User: How can a small helical binder grip a site where greasy side chains lie among polar and charged ones? The target is a phage portal protein, possibly just one domain of it.

Target: MENMTLTGFLSENAIKPACVEFVASKRFKGANGKPIAWQITPISNDENRAIADRNRKKSFVPGTRETQVHLDQDQYVNDLICACVTYPNLNSEELQNSYNAVGAGELVRLMLTPGEYSDLFQAVMQANNFEAGMDEKIKAVKN

Starting binder: SDDDDEELYKKVRKAYKIVKKESDDKGISDEELFKKLIQYLYIKYDADVLKLFMLARKVMKED

Structure prediction before any mutation:
Amino acid sequence: MENMTLTGFLSENAIKPACVEFVASKRFKGANGKPIAWQITPISNDENRAIADRNRKKSFVPGTRETQVHLDQDQYVNDLICACVTYPNLNSEELQNSYNAVGAGELVRLMLTPGEYSDLFQAVMQANNFEAGMDEKIKAVKN
Amino acid sequence: SDDDDEELYKKVRKAYKIVKKESDDKGISDEELFKKLIQYLYIKYDADVLKLFMLARKVMKED
């Protein structure tokens, strides 16, 4: 009797999503004088859903007592960036203190210009969309 | 599939036209327009939030 194996699907055997290096700003240079690349690590669908869930806002449907739920977009983007950036360590107390920041979210907003922040968000979306886009295509075919 | 992605893209384009027309009447910024578009799509569609953001940015850039 031939048994179908699940070995390739086991978490220890599956290829992990690739980390992406991205130079968010040329203003951060290493000892060699070269810009330091940030490391961006994709997150799981469950982690993304959790970030979206904690950034929901409730409001009343006009003229009723019922509520509707909407996404706090600015906070979702900020939380997603902080979840995906694995280097520099945005949770570092030393780094946060150097910018007079409270928490990773404020730190990253203070470290980057608006354009650099937007570019980082694009890199984060692209890093996750590579894996999430493939998952969505596979999911859509199966539905 | 590419067909499903194309259909979502068309829905985002249609939503954008609706939201943009309302926004042009009020003179809001592109950043505020993006926020309104994402809010509309997030409420209306149970799709991957990252995909909605990517498609919304794409549609607005094309306009």
């Amino acid at each position: 009797m031939e048994n179908m194996t699940l070995t390739g699907f086991l978490s220890e055997n599956a290829i992990k999503p690739a980390c992406v290096e991205f130079v968010a700003s040329k203003r951060f240079k290493g000892a060699n004088g070269k810009p330091i690349a940030w490391q961006i690590t994709p997150i799981s669908n469950d982690e993304n859903r959790a970030i979206a869930d904690r950034n929901r806002k409730k409001s009343f449907v006009p003229g009723t007592r019922e509520t509707q739920v909407h996404l706090d977009q600015d906070q979702y983007v900020n939380d997603l960036i902080c979840a995906c950036v694995t280097y520099p360590n945005l949770n570092s107390e030393e780094l946060q203190n150097s910018y007079n920041a409270v928490g990773a979210g404020e730190l990253v907003r203070l470290m980057l210009t608006p354009g650099e922040y937007s570019d980082l968000f694009q890199a984060v979306m692209q890093a996750n969309n590579f894996e999430a886009g493939m998952d969505e295509k596979i999911k859509a075919v199966k539905n | 599939s590419d067909d499903d992605d194309e259909e979502l893209y068309k829905k985002v384009r249609k939503a954008y036209k609706i939201v943009k027309k309302e926004s042009d009447d009020k003179g809001i910024s592109d950043e505020e327009l993006f926020k309104k578009l994402i809010q509309y799509l997030y409420i209306k569609y149970d799709a991957d939030v990252l995909k909605l953001f990517m498609l919304a940015r794409k549609v607005m850039k094309e306009d």

Expert: It has to cover nonpolar surface without stranding polar groups away from water. The starting design approaches mainly with its second and third helices. All the structures here, and every gain, loss or neutral effect, are computed rather than measured. Each mutant is built on the best design so far and compared with it.

User: Is threonine in place of the binder's Phe53 a gain-of-affinity substitution?

Expert: No, predicted affinity falls sharply. From the third helix, Phe53 rests against the target's Leu71, Gln73, Tyr76, Val77, Phe121 and Met125. With threonine there is no reliable docked arrangement, probably because so small a side chain cannot fill this largely nonpolar pocket.

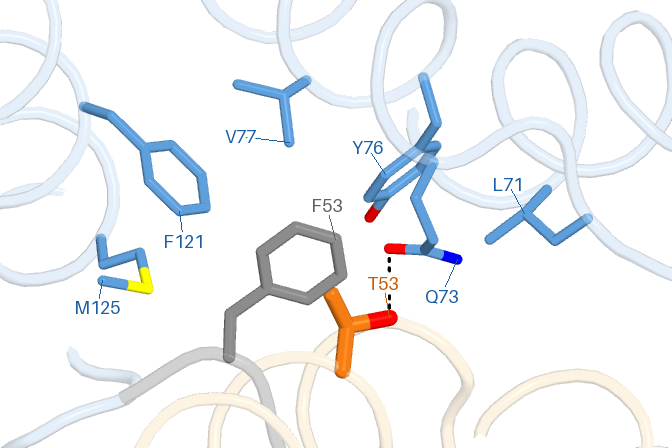
Threonine (orange) in place of Phe53 (gray), with target residues in blue, including Leu71, Tyr76 and Phe121. Here and below, any dashes link polar atoms that lie close in one sampled model; the text goes by what most predictions agree on, which may be fewer bonds.

User: I'm thinking about glycine in place of Lys51. Worth it?

Expert: Probably, yes. A gain in binding is predicted, and this becomes the best design so far. Neither residue at this third-helix position steadily touches the target, so the effect seems indirect. The binder's Leu50 gains a backbone hydrogen bond with target Tyr76, while its Asp2 loses a salt bridge to Lys137 and its Tyr42 a hydrogen bond to Arg56.

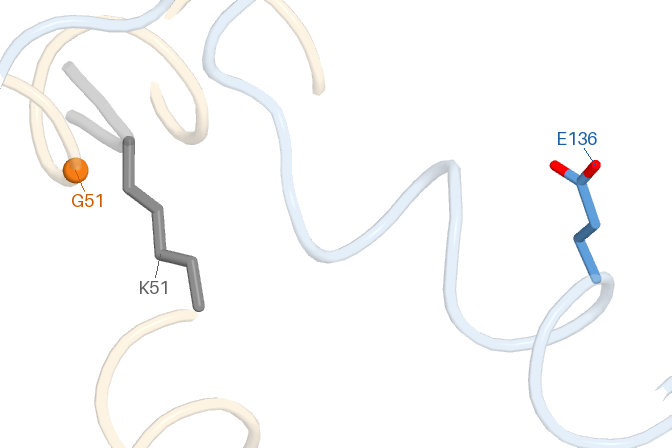
Glycine in place of Lys51, with target Glu136.

User: True or false: glutamate in place of Lys44 strengthens binding.

Expert: False; predicted binding gets much weaker. This second-helix position has no lasting target contact either way. The backbone hydrogen bond between binder Leu50 and target Tyr76 disappears, but the contacts do not show why reversing the charge costs so much.

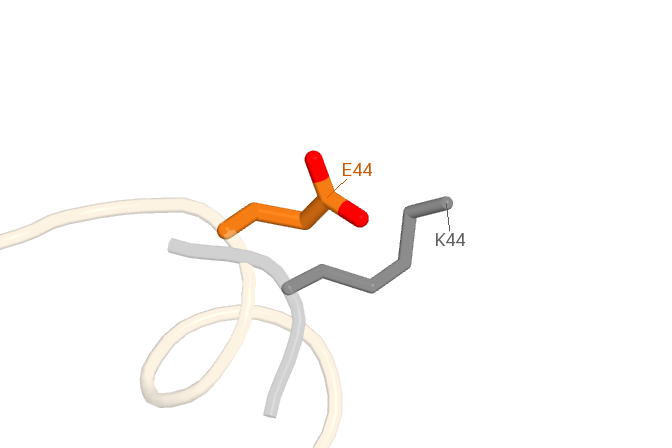
Glutamate in place of Lys44, with no target residue near enough to draw.

User: Does phenylalanine in place of Tyr42 leave binding unchanged?

Expert: Yes, essentially unchanged in the prediction, so tyrosine stays. Both rings reach from the second helix to the target's Val69, His70 and Leu71, and phenylalanine also meets Arg56. The hydroxyl appears dispensable here.

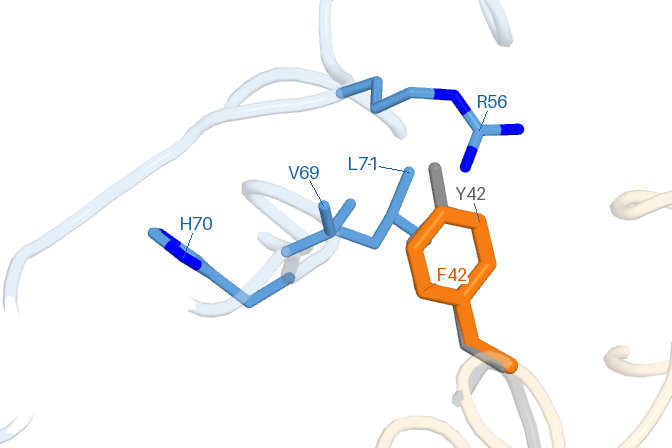
Phenylalanine in place of Tyr42, with target Arg56, Val69, His70 and Leu71.

User: Do glutamate in place of Lys14, asparagine in place of Gln39 and valine in place of Tyr42 together raise affinity?

Expert: No, predicted affinity is about the same, and none is kept. Position 14, in the first helix, stays clear of the target. Gln39, in the second, lies against target His70 and hydrogen-bonds to the Leu71 backbone, whereas asparagine only grazes Gln73. Valine at 42 retains just Leu71. The binder shifts: its Val49 reaches target Leu71, its Leu50 reaches Asn48, and its Phe53 leaves Val77. The new packing may offset the losses.

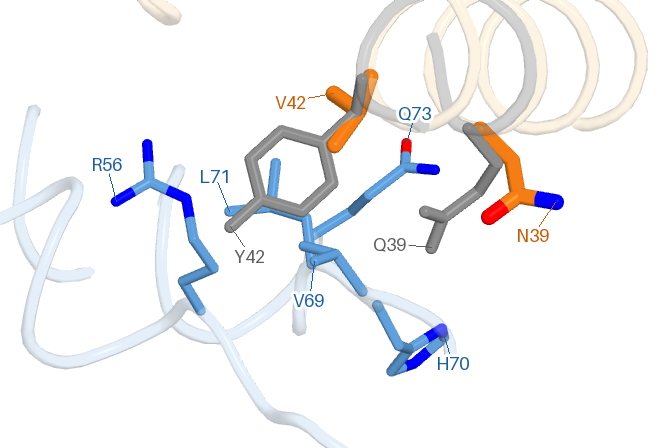
Valine in place of Tyr42 and asparagine in place of Gln39, with target His70, Leu71 and Gln73.

User: What about valine in place of Phe53? Worth it?

Expert: Probably not; binding is predicted to fall steeply. The ring's packing against target Leu71, Tyr76, Val77 and Phe121 gives way to an uncertain placement of the binder. Since greasy valine fares like threonine, the pocket seems to need size as well as nonpolar character.

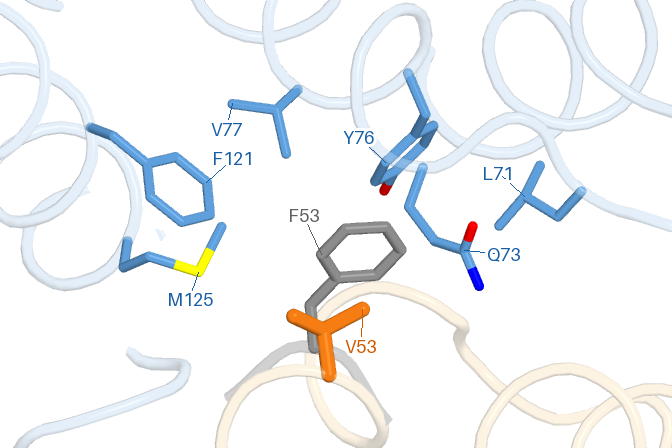
Valine in place of Phe53, with target Leu71, Tyr76, Val77 and Phe121.

User: True or false: glutamine in place of Leu55 strengthens binding.

Expert: False; modelled binding gets weaker. Neither side chain at this third-helix position holds on to the target, and binder Leu50 even gains contact with target Asn48. The contacts leave the decline unexplained.

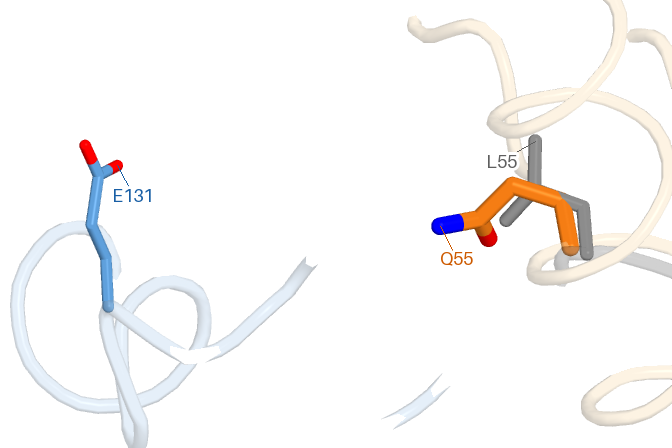
Glutamine in place of Leu55, with target Glu131.

User: Do glutamine in place of Tyr42, methionine in place of Leu50 and phenylalanine in place of Leu55 leave binding unchanged?

Expert: No, predicted binding goes down a long way. Gln42 trades the ring's packing for a hydrogen bond to target Arg56. Met50 keeps leucine's contact with target Asn128 and adds Asn48, Leu80 and Met125, but lacks the backbone hydrogen bond with Tyr76. Phe55 finds no steady partner. No single edit can be blamed.

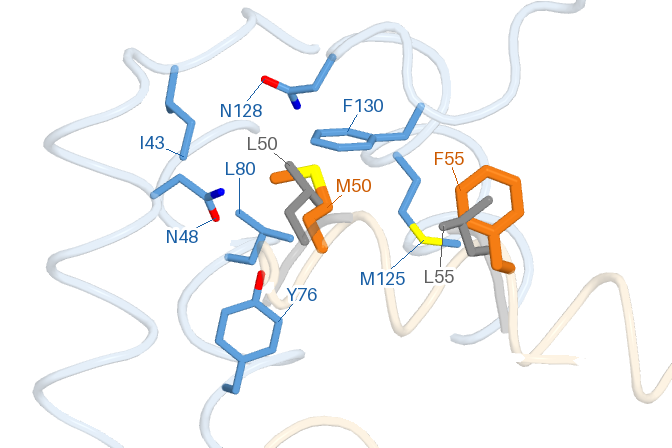
Methionine in place of Leu50 and phenylalanine in place of Leu55, with target Asn48, Tyr76, Leu80 and Met125.

User: Is glutamate in place of Val49 a gain-of-affinity substitution?

Expert: No, it greatly reduces predicted affinity. Val49, early in the third helix, nestles against the target's Ala52 and Tyr76. The mutant has no dependable bound position, plausibly because a carboxylate is costly to bury against a methyl group and an aromatic ring.

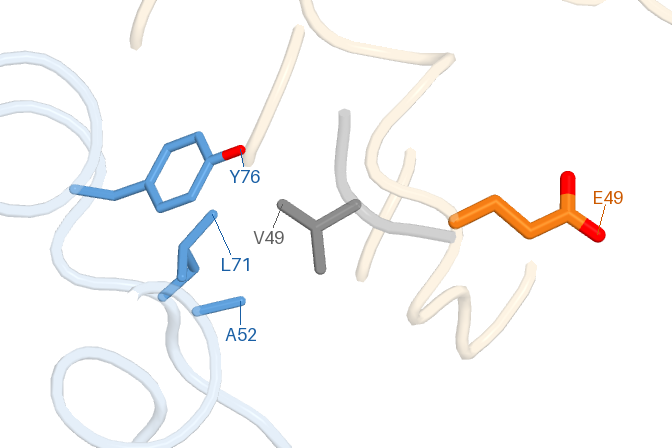
Glutamate in place of Val49, with target Ala52, Leu71 and Tyr76.

User: I'm considering tyrosine in place of Gln39, phenylalanine in place of Tyr42 and tyrosine in place of Arg57. Worth it?

Expert: Probably not; a large loss of binding is predicted. Gln39's hydrogen bond to target Leu71 and Arg57's contact with target Met125 are at stake, and no convincing complex emerges. Phe42 is neutral alone, so suspicion falls on the new tyrosines or the combination.

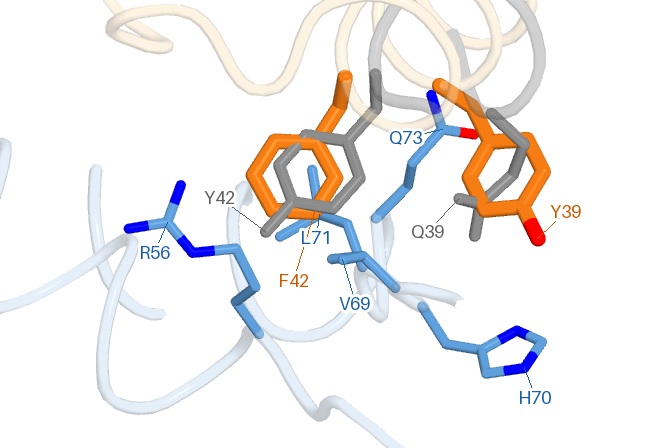
Tyrosine in place of Gln39 and phenylalanine in place of Tyr42, with target Val69, His70 and Leu71.

User: True or false: phenylalanine in place of both Leu50 and Met54, with isoleucine in place of Lys58, strengthens binding.

Expert: False; computed binding is far weaker. Along the third helix, Phe50 spreads over target Asn48, Leu80, Met125, Asn128 and Phe130 but loses the backbone bond with Tyr76. Phe54 meets Phe130, giving up methionine's contacts with Met125 and Asn129. Ile58 just brushes target Ile138. The added rings may be too bulky to let the helix settle, though neither is tested alone.

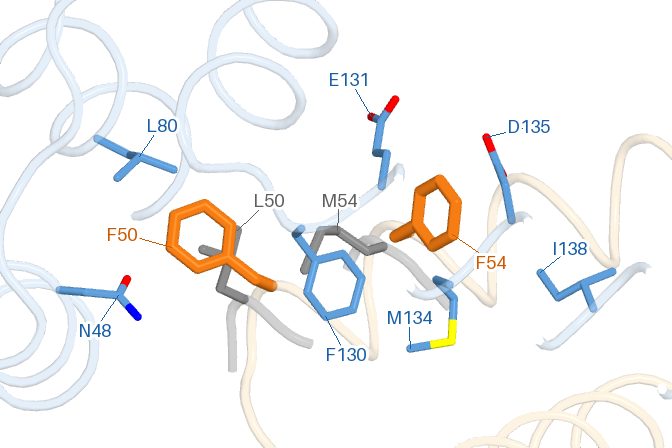
Phenylalanine in place of Leu50 and Met54, with target Asn48, Leu80 and Phe130.

User: Do isoleucine in place of Val49, glycine in place of Met54 and arginine in place of Lys61 leave binding unchanged?

Expert: No, predicted binding drops heavily, and where the binder sits becomes unclear. Isoleucine adds bulk beside target Ala52 and Tyr76, while glycine removes the side chain covering Met125 and Asn129 and may loosen the helix. Lys61 has only a glancing contact with target Gln122 to lose. Their shares cannot be separated.

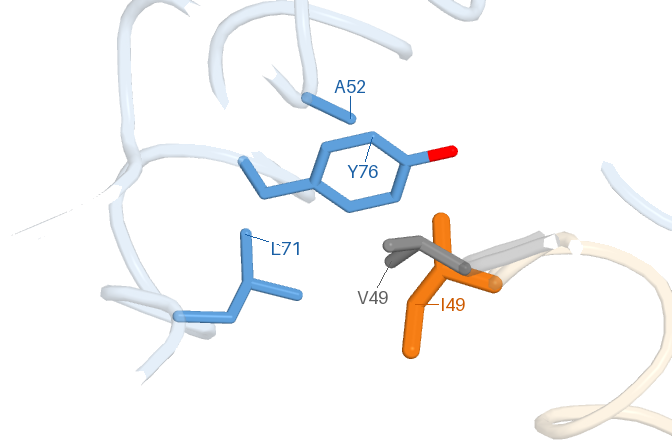
Isoleucine in place of Val49, with target Ala52, Leu71 and Tyr76.

User: Is tryptophan in place of Tyr42 a gain-of-affinity substitution?

Expert: No, predicted affinity is much lower. Tryptophan still covers target Val69, His70 and Leu71 and adds Arg56. However, binder Val49 loses target Ala52, and binder Leu50 loses its backbone bond with Tyr76. The larger ring may lever the third helix out of place.

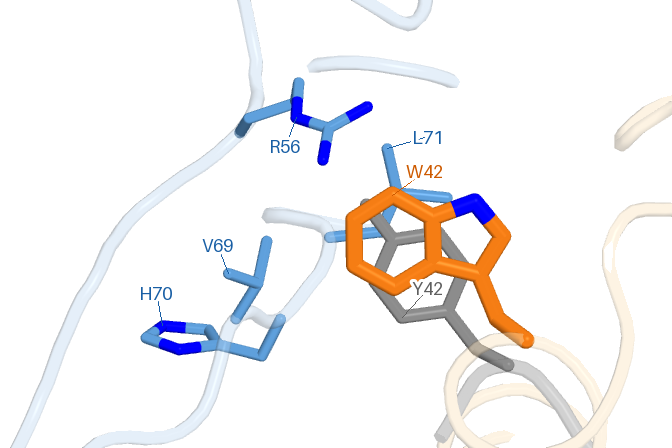
Tryptophan in place of Tyr42, with target Arg56, Val69, His70 and Leu71.

User: Would tyrosine in place of Gln39, glutamate in place of Leu50 and arginine in place of Leu55 be worth it?

Expert: Probably not; binding is expected to fall sharply. The mutant cannot be placed with confidence. Tyrosine replaces the amide that bonds to target Leu71, glutamate puts a charge where leucine meets target Asn128, and arginine alters a position with no steady contact. Any of them could contribute.

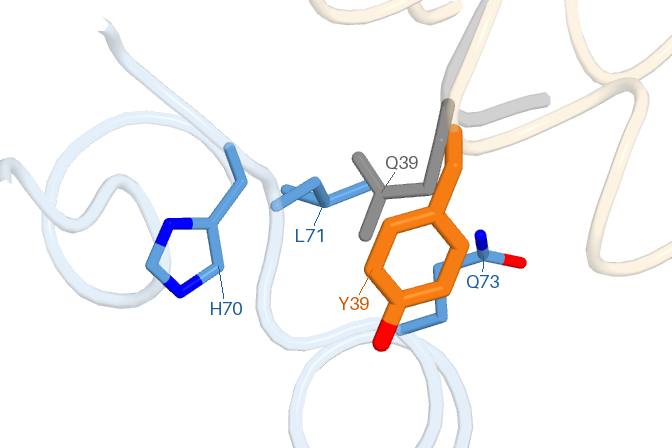
Tyrosine in place of Gln39, laid onto the earlier design's pose, with target His70, Leu71 and Gln73.

User: True or false: glutamate in place of Asp48 strengthens binding.

Expert: False; predicted binding is essentially unchanged, and aspartate stays. Either carboxylate hydrogen-bonds to the target's Asn48 from the loop before the third helix. The loop apparently accommodates the extra length.

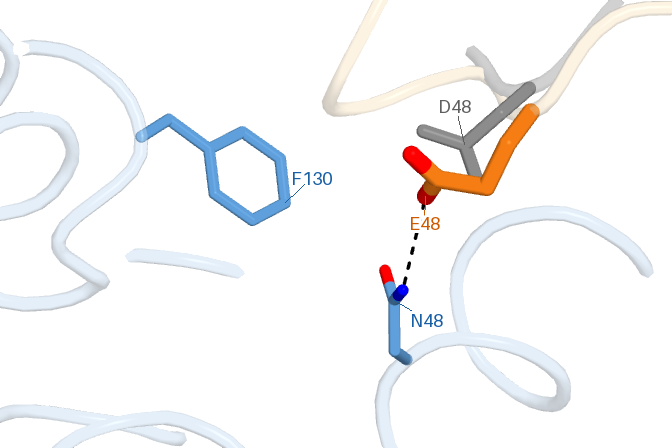
Glutamate in place of Asp48, with target Asn48 and Phe130.

User: Do asparagine in place of Lys35, leucine in place of Ile38 and proline in place of Val49 leave binding unchanged?

Expert: No, modelled binding goes far down, with no trustworthy docking. In the second helix, Lys35 and Ile38 both press against target Gln73, and Lys35 adds a backbone hydrogen bond there and a salt bridge to Asp74. Asparagine cannot supply that charge, and proline may distort the backbone beside target Ala52 and Tyr76. The cause is not isolated.

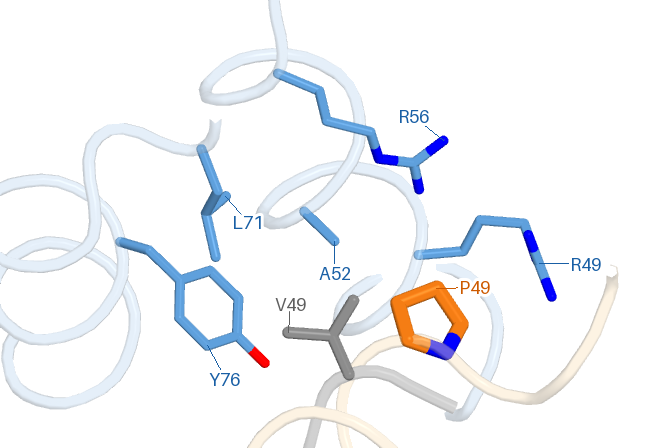
Proline in place of Val49, with target Ala52, Leu71 and Tyr76.

User: Do isoleucine in place of Val49, valine in place of Leu55 and methionine in place of Lys61 together improve affinity?

Expert: No, they markedly reduce predicted affinity. Ile49 keeps target Tyr76 but swaps Ala52 for Leu71, while Val55 and Met61 make no lasting contact. The binder moves: its Phe53 gains target Met125, its Arg57 loses it, and its Leu50 loses the bond with Tyr76. Crowding at 49 could explain this, but isoleucine is never tested alone.

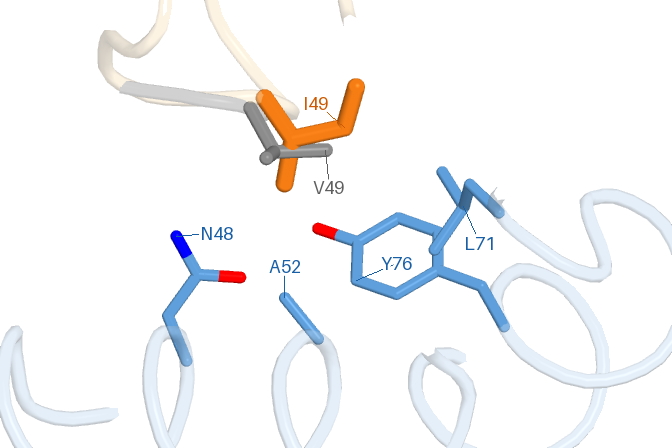
Isoleucine in place of Val49, with target Asn48, Ala52, Leu71 and Tyr76.

User: I'm thinking about glutamate in place of Gln39. Worth it?

Expert: Probably not; binding is predicted to fall. Glutamine hydrogen-bonds to the backbone of target Leu71, whereas glutamate only skims His70, Leu71 and Gln73. It lacks the amide's donor and brings a charge, which may matter too, since uncharged asparagine loses the same bond in a mutant that holds level.

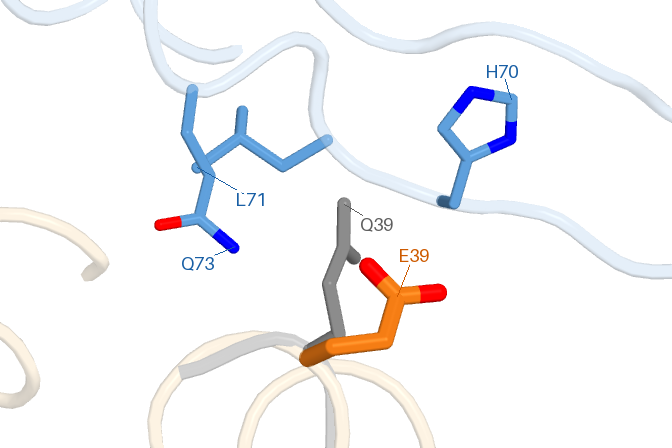
Glutamate in place of Gln39, with target His70, Leu71 and Gln73.

User: True or false: phenylalanine in place of Leu55, glutamine in place of Arg57 and isoleucine in place of Lys58 strengthen binding.

Expert: True, predicted binding improves, and all three are kept. Phe55 and Ile58 lie against target Met134 and Ile138, where the old residues have no steady contact. Gln57 preserves the contact with Met125 and adds a hydrogen bond to Gln122. Binder Leu50 also gains target Asn48, and Phe53 gains Met125. Covering more greasy surface probably helps, but credit belongs to the set: Phe55 and Ile58 each also appear in a much poorer mutant.

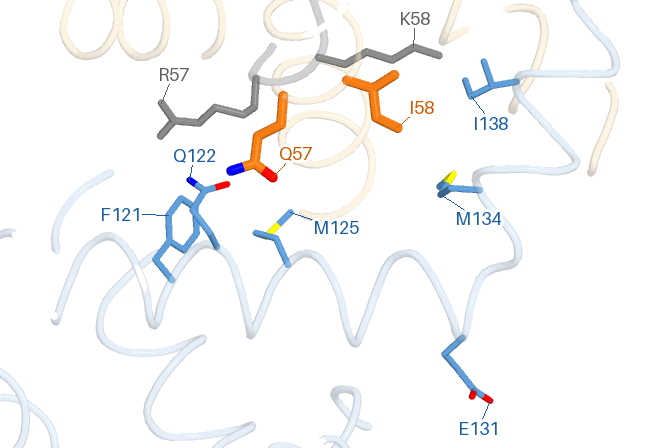
Glutamine in place of Arg57 and isoleucine in place of Lys58, with target Gln122, Met125, Met134 and Ile138.

User: Which design comes out best, and what does this target want?

Expert: That latest mutant, carrying Gly51, Phe55, Gln57 and Ile58. It is predicted to bind far better than the start, with a confidently modelled interface.

Final binder: SDDDDEELYKKVRKAYKIVKKESDDKGISDEELFKKLIQYLYIKYDADVLGLFMFAQIVMKED

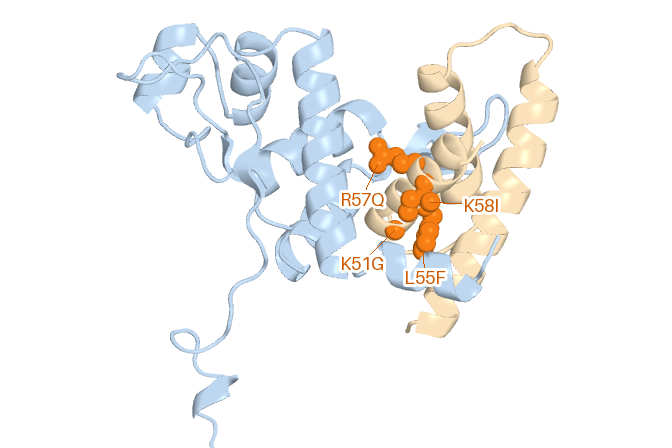
The whole final complex, target pale blue and binder pale orange, with side chains that differ from the start as orange spheres.

The predictions favor a nonpolar core on the binder's third helix: a large ring at 53 in the pocket around target Tyr76 and Phe121, compact valine at 49 beside Ala52, and Leu50 and Met54 against Met125 and Asn128. With Gly51 in place, they favor extending that face through Phe55 and Ile58 onto target Met134 and Ile138, together with Gln57 bonding to Gln122. The first helix adds contacts with target Lys137, Ile138 and Val141.

At the rim, the favored design keeps Lys35 paired with target Asp74, an acid at 48 for target Asn48, and a ring at 42 over target His70 and Leu71, where tyrosine and phenylalanine do about equally well. The predictions argue against small residues at 53, glutamate at 39, 44 or 49, glutamine at 55 and tryptophan at 42. They also discourage added bulk that comes at the expense of the backbone hydrogen bond between binder Leu50 and target Tyr76.